Target, a FeoA family protein from Paratractidigestivibacter sp.: MAMEAVMGGVVAKPQAQAPATVSGALPLAMLGEDEVATVCRVKGSSELRKHLSDLGLVEGAQVKVISRVDGDVIVNVKGARLALNRAMSSHVMVSL

Starting antibody Fv: VH: QVQLQESGPGLVKPSETLSLTCSVSGGSIGNQEWTWIRQPPGKGLEWVGYIALRGRTDYNPSLKSRITISVAPSKNHFSLELTSMTAADTAVYYCARANYEIFFSLTYWGQGTLVTVSS VL: DIVMTQSPVSLPVTPGEPASISCNSSQSLYYDFADPSLDWYLQKPGQSPKLMIYLMSDLDFGVPDRFSGSGSGTDFTLKISRVEAEDVGVYYCMQSLQIPYTFGPGTRVDIK

Co-folded model of the target and the binder:
Amino acid sequence: MAMEAVMGGVVAKPQAQAPATVSGALPLAMLGEDEVATVCRVKGSSELRKHLSDLGLVEGAQVKVISRVDGDVIVNVKGARLALNRAMSSHVMVSL
Amino acid sequence: QVQLQESGPGLVKPSETLSLTCSVSGGSIGNQEWTWIRQPPGKGLEWVGYIALRGRTDYNPSLKSRITISVAPSKNHFSLELTSMTAADTAVYYCARANYEIFFSLTYWGQGTLVTVSS
Amino acid sequence: DIVMTQSPVSLPVTPGEPASISCNSSQSLYYDFADPSLDWYLQKPGQSPKLMIYLMSDLDFGVPDRFSGSGSGTDFTLKISRVEAEDVGVYYCMQSLQIPYTFGPGTRVDIK
């Protein structure tokens, strides 16, 4: 089986951030039209995370971008269409 | 660590097309935001635009009709073409990349390359 | 476009003293419970810009804790609690809430 190569492996302290640790993850704001991805993390305050969770944007959820303008998106999540501005869509990290 | 390096001509004649390339080393040109910024001598910074892998772009509307940003993943490069150059386009041109963990903030910058438009 | 302004244009400082730089946006950068998409960059003489602060108040990797950022609505501040010689350069704020991303005009910090 393939051997995993690990870059450092040390979690950075709060004062300094380590490089991004989730390979291939990107903000939902950066997905193009018709792209499908899986939510891997939701960032931000507890209020924002709760808001996005209530909309169905939780870890493991599939999301499809229906349309996109400058990071504002209309997406399909669990059969519902949602409009998210760039600020909200940038807090949803997805993997392809 | 990721490093970015701009290359291209330092001198461009008026009305000609500028072509710049940003070479990426220490990492691959993956699903990231690959950005061009420019700075006229002695002046502030201006965002030119970016490309994401798979070809999606957003351009500064002030330059949109003259810009093409492209990516060559097999060569680990991305490029800027800016047509109809004038003296107002004289600037240091930087390539940069966002770290998506900190949103669209530009954590990696090239050293910059001066492009002079000489009449 | 969101217009960013900065004051002062030039800020001479004495080593060891505090410094404060202001940045204003033409519209609110607070949206949807999210921290503002407001960055601070330092361009030292002869160098490329370097990210210092993102999301208004979070320090980038390796940035000393004498730097801090704060703000409300449309008004943002970068502070240096004790200026050091390596802090000289031009400080730019930038918003990434909307395309196009826009920078402030810069504040030049010099040691006097």
């Amino acid at each position: 089986m393939a051997m995993e190569a690990v870059m450092g492996g040390v979690v950075a302290k709060p004062q300094a951030q380590a490089p991004a640790t989730v390979s291939g993850a990107l903000p939902l704001a950066m997905l193009g039209e018709d792209e499908v991805a899986t939510v891997c993390r939701v960032k931000g305050s507890s209020e924002l995370r709760k808001h996005l969770s209530d909309l169905g944007l939780v870890e493991g959820a599939q999301v499809k971008v229906i349309s996109r303008v400058d990071g504002d998106v209309i997406v399909n999540v669990k059969g519902a269409r949602l409009a998210l501005n760039r600020a909200m869509s940038s807090h949803v990290m997805v993997s392809l | 660590q990721v490093q970015l390096q701009e290359s291209g001509p330092g001198l461009v004649k008026p009305s000609e097309t500028l072509s710049l390339t940003c070479s990426v080393s220490g990492g691959s040109i993956g699903n990231q935001e690959w950005t061009w910024i420019r700075q006229p001598p002695g002046k502030g910074l201006e965002w030119v635009g970016y490309i994401a892998l798979r070809g999606r772009t957003d351009y500064n509307p002030s330059l949109k009709s003259r810009i093409t940003i492209s990516v060559a993943p097999s060569k680990n490069h991305f490029s800027l073409e800016l047509t109809s150059m004038t003296a107002a386009d004289t600037a240091v041109y930087y390539c940069a990349r966002a770290n998506y963990e900190i949103f669209f903030s530009l954590t990696y910058w090239g050293q910059g390359t001066l492009v002079t438009v000489s009449s | 476009d969101i217009v960013m302004t900065q004051s002062p244009v030039s800020l001479p400082v004495t080593p060891g003293e505090p410094a404060s730089i202001s940045c204003n946006s033409s519209q609110s950068l607070y949206y949807d419970f999210a921290d503002p998409s407001l960055d601070w960059y330092l361009q030292k003489p002869g160098q490329s810009p370097k990210l210092m602060i993102y999301l208004m108040s979070d320090l980038d990797f390796g940035v000393p804790d004498r730097f801090s950022g704060s703000g409300s609505g449309t008004d943002f501040t970068l502070k240096i609690s004790r200026v050091e010689a390596e802090d000289v350069g031009v400080y730019y704020c930038m918003q990434s809430l909307q395309i196009p991303y826009t920078f402030g005009p810069g504040t030049r910090v010099d040691i006097k």

The site combines loop residues such as Pro27, Met30 and Lys43, helical residues such as Leu48, Arg86, Ala87 and Ser90, and the charged strand residues Glu35, Arg41 and Arg68. Antibody residues are marked VH or VL and numbered sequentially along each chain; unmarked residues belong to the target. Every structure and every effect on binding described here comes from computation, not from experiment. Each step modifies the best design so far, the incumbent, and is compared with it.

Step 1. What does VH I102N/VL S37L do to the starting design?

Result: Predicted binding is greatly improved, and this design becomes the incumbent. In CDR-L1, VL Ser37 has no stable contact, whereas leucine rests against Arg86 and Ala87. In CDR-H3, VH Ile102 only grazes Lys43, and asparagine makes no lasting contact. The pose shifts, bringing VL Ala34 onto Ala87 and VH Arg56 off Leu31. Added nonpolar packing plausibly helps, but neither substitution is tested alone.

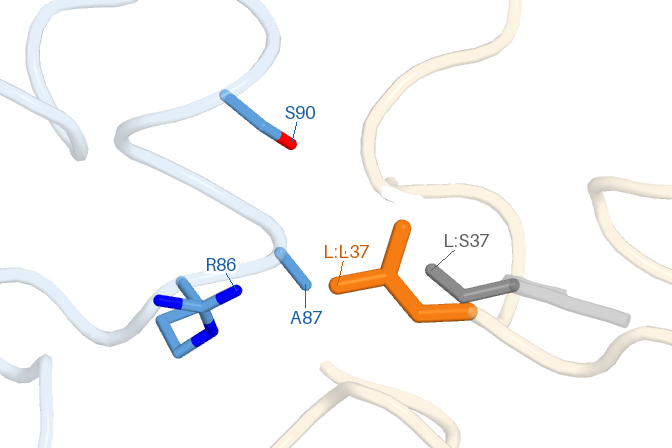
VL S37L beside Arg86, Ala87 and Ser90, with the old side chain gray, the new one orange and target residues blue. Dashes in these pictures mark polar contacts in a single prediction; only those that persist from model to model count as bonds in the text.

Step 2. How does VH N31T/VL I99V fare?

Result: Predicted binding is essentially unchanged, so the incumbent stays. VH position 31 in CDR-H1 brushes Gly24 with either side chain. In CDR-L3, VL Ile99 packs against Asp70, while the smaller valine only skims Asp70 and Arg86, apparently at little cost.

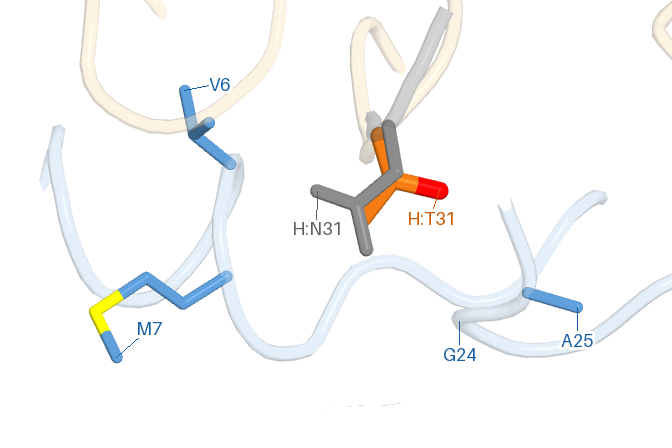
VH N31T with Val6, Met7, Gly24 and Ala25, the old binder overlaid on the new pose.

Step 3. What follows from VH Q32S/R54N?

Result: The pair is predicted to be tolerated, without displacing the incumbent. VH position 32 has no persistent contact either way. In CDR-H2, VH Arg54 forms a salt bridge with Glu35 and leans on Leu96; asparagine hardly reaches Glu35. Those contacts may be dispensable, or offset by new packing of VL Asp32 against Met88.

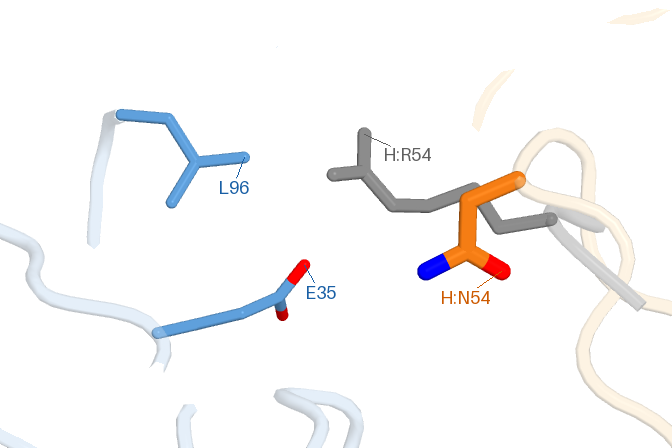
VH R54N with Glu35 and Leu96.

Step 4. What is the effect of VH E33P?

Result: The design ranks far worse and is dropped. VH Glu33 in CDR-H1 lies against Met30 and forms a salt bridge with Arg86. Proline keeps only the Met30 contact. CDR-H3 also resettles: despite gains elsewhere, VH Tyr100 leaves Pro27 and Met30, and VH Phe103 leaves Lys43. Both the lost charge and proline's constrained backbone may contribute.

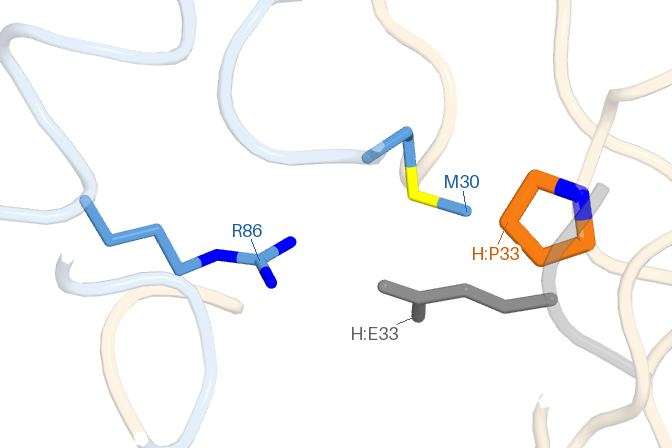
VH E33P with Met30 and Arg86.

Step 5. What happens with VH E101R?

Result: The substitution is predicted to be very damaging and is discarded. VH Glu101 in CDR-H3 has no stable contact in the incumbent, and the variant cannot be placed reliably, so contacts do not explain the loss. The glutamate does pair with Arg41 in the starting design, suggesting that a positive charge may be repelled here.

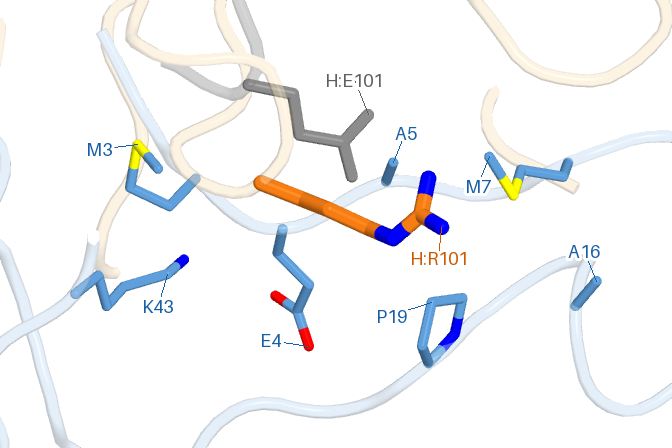
VH E101R with Met3, Glu4, Ala5, Met7, Ala16, Pro19 and Lys43.

Step 6. How does VH E33D compare?

Result: Predicted binding is sharply reduced, and the incumbent stands. Aspartate keeps the charge but is a methylene shorter, losing the Arg86 salt bridge and most of the contact with Met30. Taken with proline, this suggests the position needs an acid with glutamate's reach.

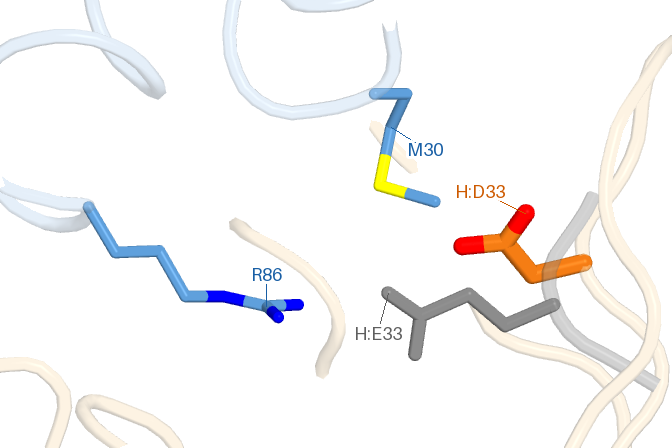
VH E33D with Met30 and Arg86.

Step 7. What does VH R97S/F104L do?

Result: This CDR-H3 pair is predicted to weaken binding and is not kept. VH position 97 has no lasting target contact in either form. VH Phe104 sits among Ala29, Met30, Arg86 and Ser90; leucine exchanges Ala29 for Pro27 in a shifted pose. It may fill the space less well than a ring, though an indirect cost of VH R97S is also possible.

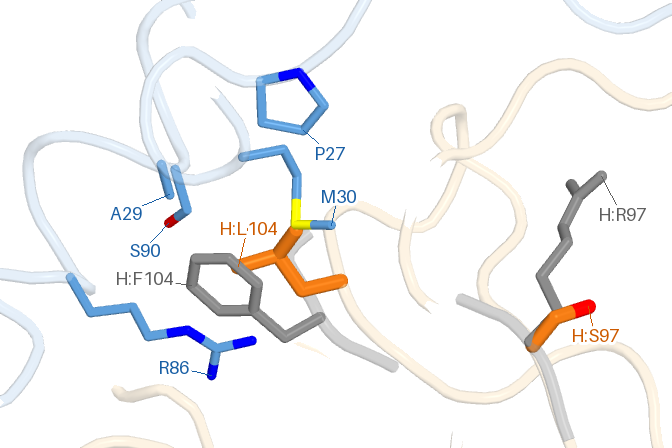
VH R97S/F104L with Pro27, Ala29, Met30, Arg86 and Ser90, the old binder overlaid on the new pose.

Step 8. Where does VH Y100L/VL Y101H rank?

Result: It ranks worse and is set aside. VH Tyr100 covers Leu26, Pro27 and Met30, whereas leucine offers just a backbone hydrogen bond to Lys43. In CDR-L3, histidine preserves the hydrogen bond of VL Tyr101 to Arg86 but not its packing. VH Tyr50 also leaves Met30. Lost packing probably matters, but the cost cannot be divided between the substitutions.

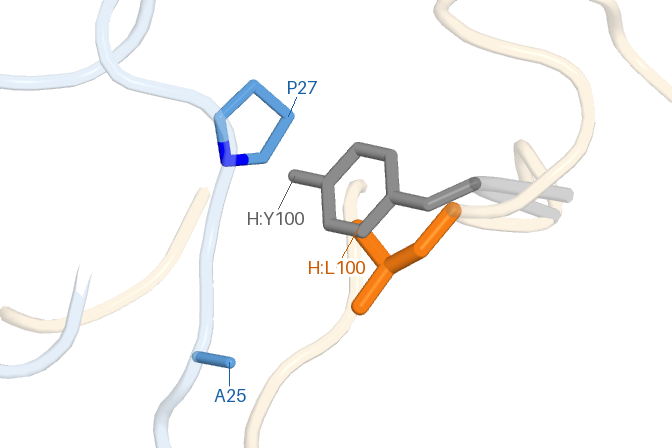
VH Y100L with Ala25 and Pro27, the old binder overlaid on the new pose.

Step 9. What comes of VL F33M/S96W?

Result: The variant is predicted to bind much more weakly and is dropped. In CDR-L1, methionine retains the contacts of VL Phe33 with Glu47, Leu48 and His51. In CDR-L3, the backbone hydrogen bond from VL Ser96 to Arg86 gives way to a glancing tryptophan contact, and VH Tyr50 comes off Met30. The bulky indole may disturb the fit, although its effect is not isolated.

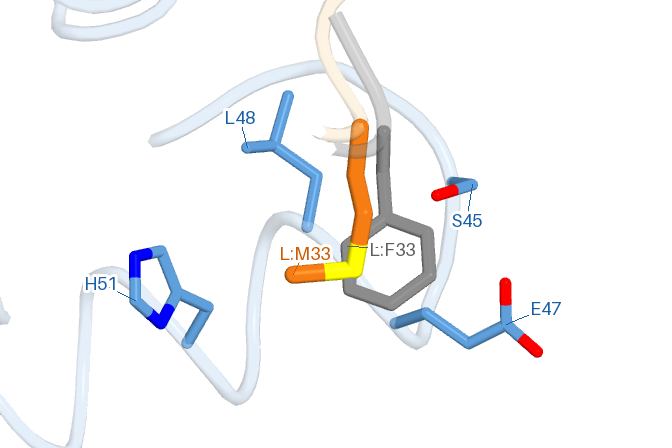
VL F33M with Ser45, Glu47, Leu48 and His51.

Step 10. How does VH F104A fare?

Result: Predicted binding is greatly reduced, so phenylalanine stays. Alanine removes the ring that contacts Ala29, Met30, Arg86 and Ser90, and no dependable pose emerges. This points to the large hydrophobic side chain as an anchor.

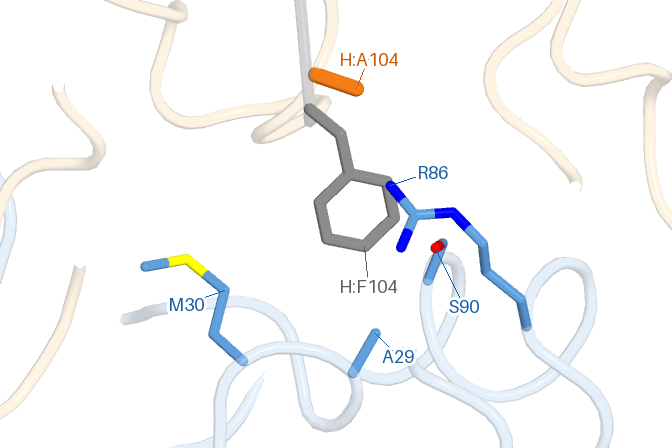
VH F104A with Ala29, Met30, Arg86 and Ser90.

Step 11. What is the effect of VL L37H?

Result: The design ranks far worse and is discarded. VL Leu37 fits against Arg86 and Ala87, while the histidine variant has no trustworthy pose. A rigid, polar ring may suit this spot poorly compared with an aliphatic side chain.

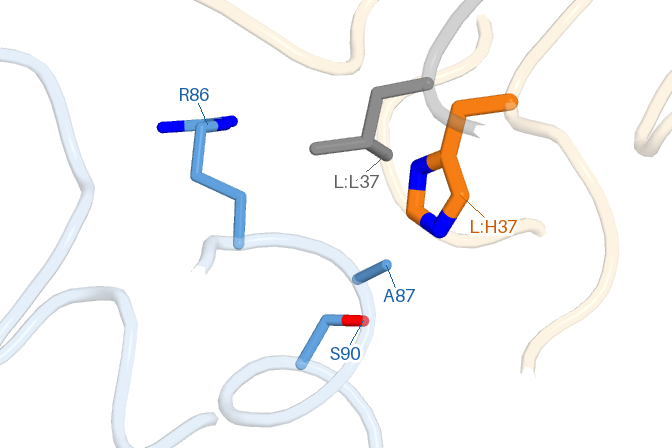
VL L37H with Arg86, Ala87 and Ser90.

Step 12. What happens with VH E101N/F104T?

Result: Predicted binding is reduced, and the incumbent remains. Unlike the unengaged VH Glu101, asparagine hydrogen-bonds to the Ala20 backbone and, through its own backbone, to Lys43. VH Thr104 keeps Met30 and hydrogen-bonds to Arg86, but loses the ring's other packing. VH Tyr50 leaves Met30, while VL Phe61 meets Gln17 and Ala18. The new contacts may compensate only partly for the missing ring.

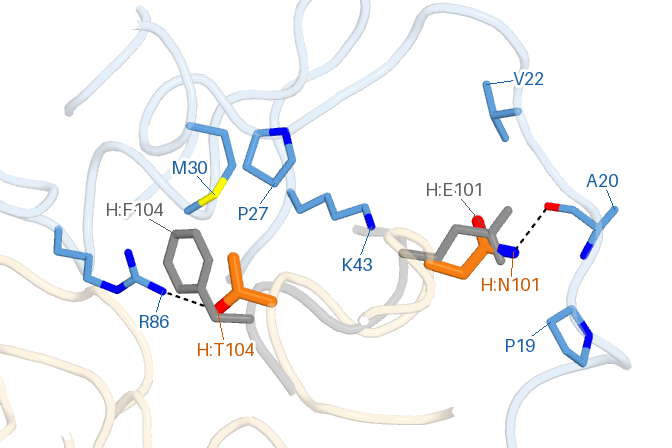
VH E101N/F104T with Pro19, Ala20, Val22, Pro27, Met30, Lys43 and Arg86, the old binder overlaid on the new pose.

Step 13. What does VL L37V/L97F do?

Result: The pair is predicted to be highly damaging and is not adopted. Both leucines contact Ala87, and VL Leu37 also meets Arg86. Shortening one while enlarging the other may spoil the fit to this helix, but the new pose is too uncertain to show it.

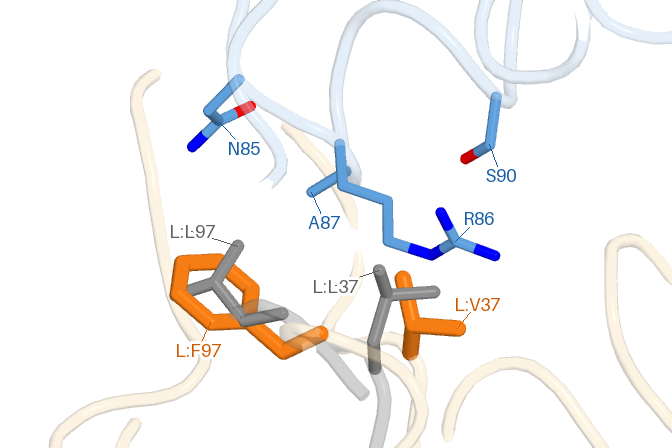
VL L37V/L97F with Asn85, Arg86, Ala87 and Ser90.

Step 14. How does VH Q32W compare?

Result: It is predicted to bind more weakly and is dropped. VH Gln32 in CDR-H1 has no stable contact, and tryptophan merely brushes Met30. The shifted pose adds packing at Pro27 and Met88 but separates VH Tyr50 from Met30 and breaks the salt bridge of VH Asp58 with Arg68. Since serine is tolerated here in step 3, bulk is the likely problem.

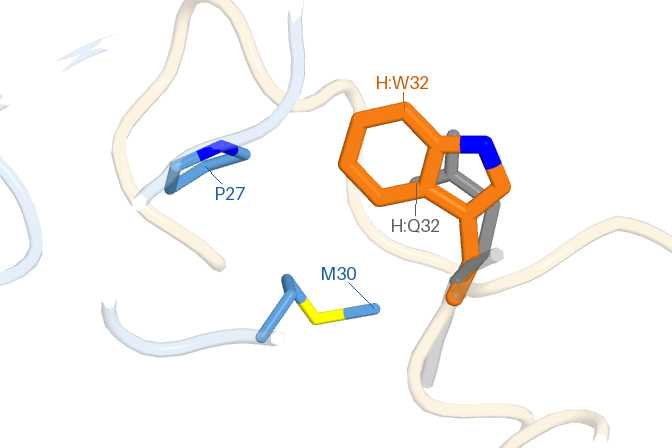
VH Q32W with Pro27 and Met30, the old binder overlaid on the new pose.

Step 15. What follows from VH Y100H?

Result: Predicted binding is about the same, and tyrosine is retained. Histidine still covers Leu26 and Pro27, giving up Met30 but gaining a hydrogen bond to the Ala25 backbone. Leucine loses this packing in step 8, so a flat ring may suit this loop.

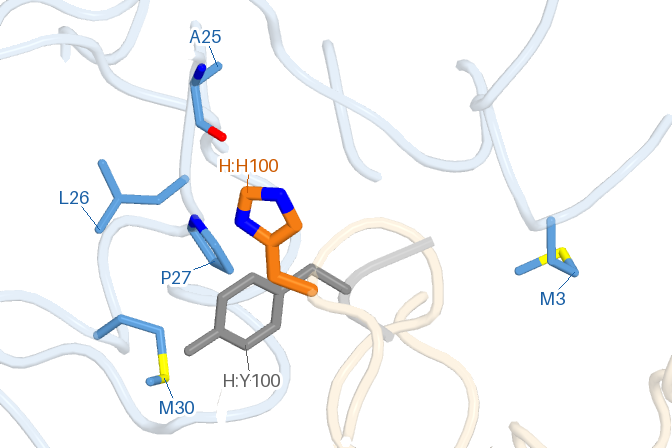
VH Y100H with Met3, Ala25, Leu26, Pro27 and Met30.

Step 16. Where does VH F103P/VL D32R rank?

Result: It ranks far worse and is set aside. VH Phe103 in CDR-H3 lies against Lys43, Ser90 and His91, while VL Asp32 in CDR-L1 only grazes His51. The variant cannot be positioned with confidence. Ring loss, backbone restriction and charge reversal could each contribute.

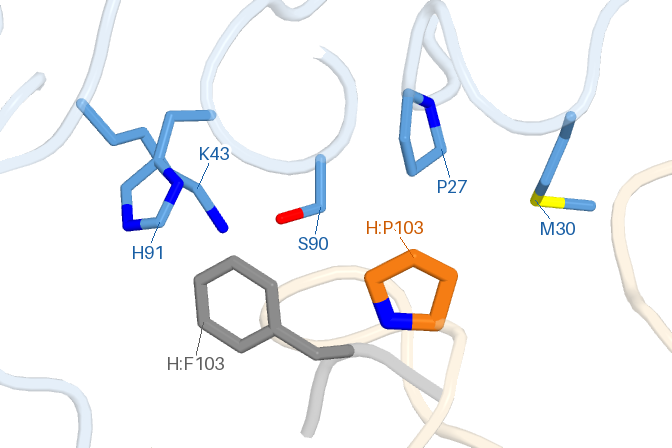
VH F103P with Pro27, Met30, Lys43, Ser90 and His91.

Step 17. What comes of VH R56L?

Result: The substitution is predicted to strengthen binding greatly, giving a new incumbent. VH Arg56 in CDR-H2 packs against Met30 and Arg68 and hydrogen-bonds to the Met30 backbone, but holds its positive charge near that of Arg68. Leucine keeps the packing without the charge. Relief of repulsion probably outweighs losing the hydrogen bond and, as the pose shifts, the contact of VL Ala34 with Ala87.

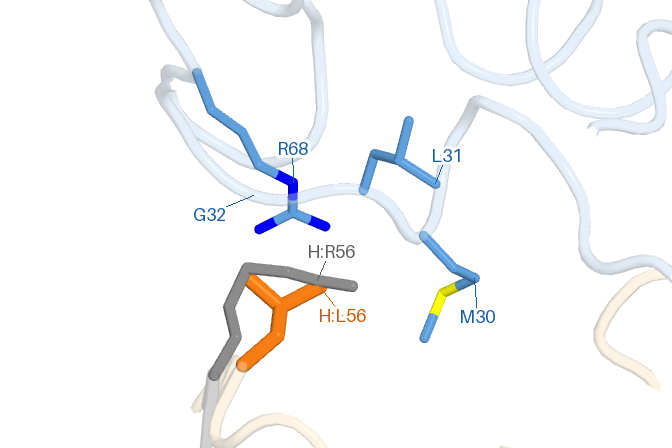
VH R56L with Met30, Leu31, Gly32 and Arg68, the old binder overlaid on the new pose.

Step 18. How does VL L97N/I99T fare?

Result: Predicted binding is reduced, and the incumbent stays. In CDR-L3, VL Leu97 rests on Ala87 and VL Ile99 on Asp70; their polar replacements only skim that region. VL Ala34 regains Ala87, but Arg68 loses its hydrogen bond with VH Tyr50 and its salt bridge with VH Asp58. Looser VL packing may thus unsettle VH contacts too.

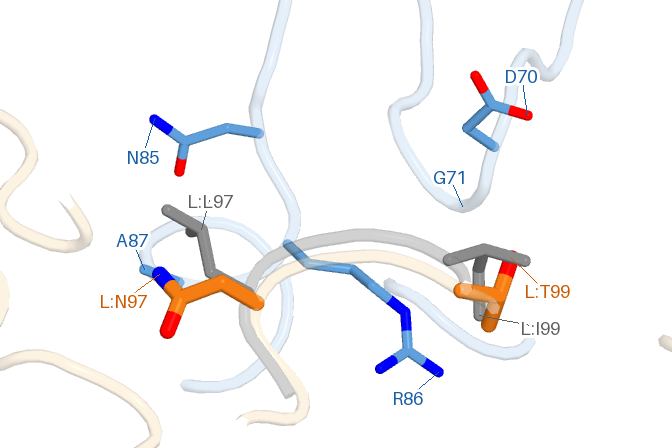
VL L97N/I99T with Asp70, Gly71, Asn85, Arg86 and Ala87.

The best design overall carries VH R56L/I102N and VL S37L, has a confidently modelled interface, and is predicted to bind far more tightly than the start: VH: QVQLQESGPGLVKPSETLSLTCSVSGGSIGNQEWTWIRQPPGKGLEWVGYIALRGLTDYNPSLKSRITISVAPSKNHFSLELTSMTAADTAVYYCARANYENFFSLTYWGQGTLVTVSS VL: DIVMTQSPVSLPVTPGEPASISCNSSQSLYYDFADPLLDWYLQKPGQSPKLMIYLMSDLDFGVPDRFSGSGSGTDFTLKISRVEAEDVGVYYCMQSLQIPYTFGPGTRVDIK

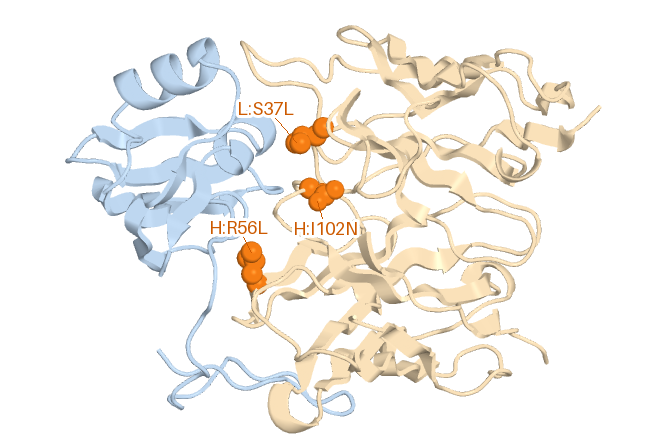
The final complex, with the target pale blue, the binder pale orange and side chains that differ from the start as orange spheres.

For this target, the predictions favor hydrophobic packing around Met30 and the helix bearing Arg86, Ala87 and Ser90. VH Phe104 and VL Leu37 have the clearest support, with VH Phe103 and VL Leu97 implicated only through paired substitutions. VH position 100 accepts either a tyrosine or a histidine ring against Pro27.

At the target's arginines, the predictions favor well-placed polar partners and uncharged packing. For Arg86, that means keeping glutamate at VH position 33, the backbone hydrogen bond of VL Ser96 and the ring of VL Tyr101. For Arg68, it means VH Tyr50 and VH Asp58, with leucine at VH position 56.

The predictions disfavor arginine at VH positions 56 and 101, aspartate or proline at VH 33, a small side chain at VH 104, histidine at VL 37 and tryptophan at VH 32. They leave more freedom at VH positions 31 and 54, where the tested substitutions bring neither clear gain nor clear loss.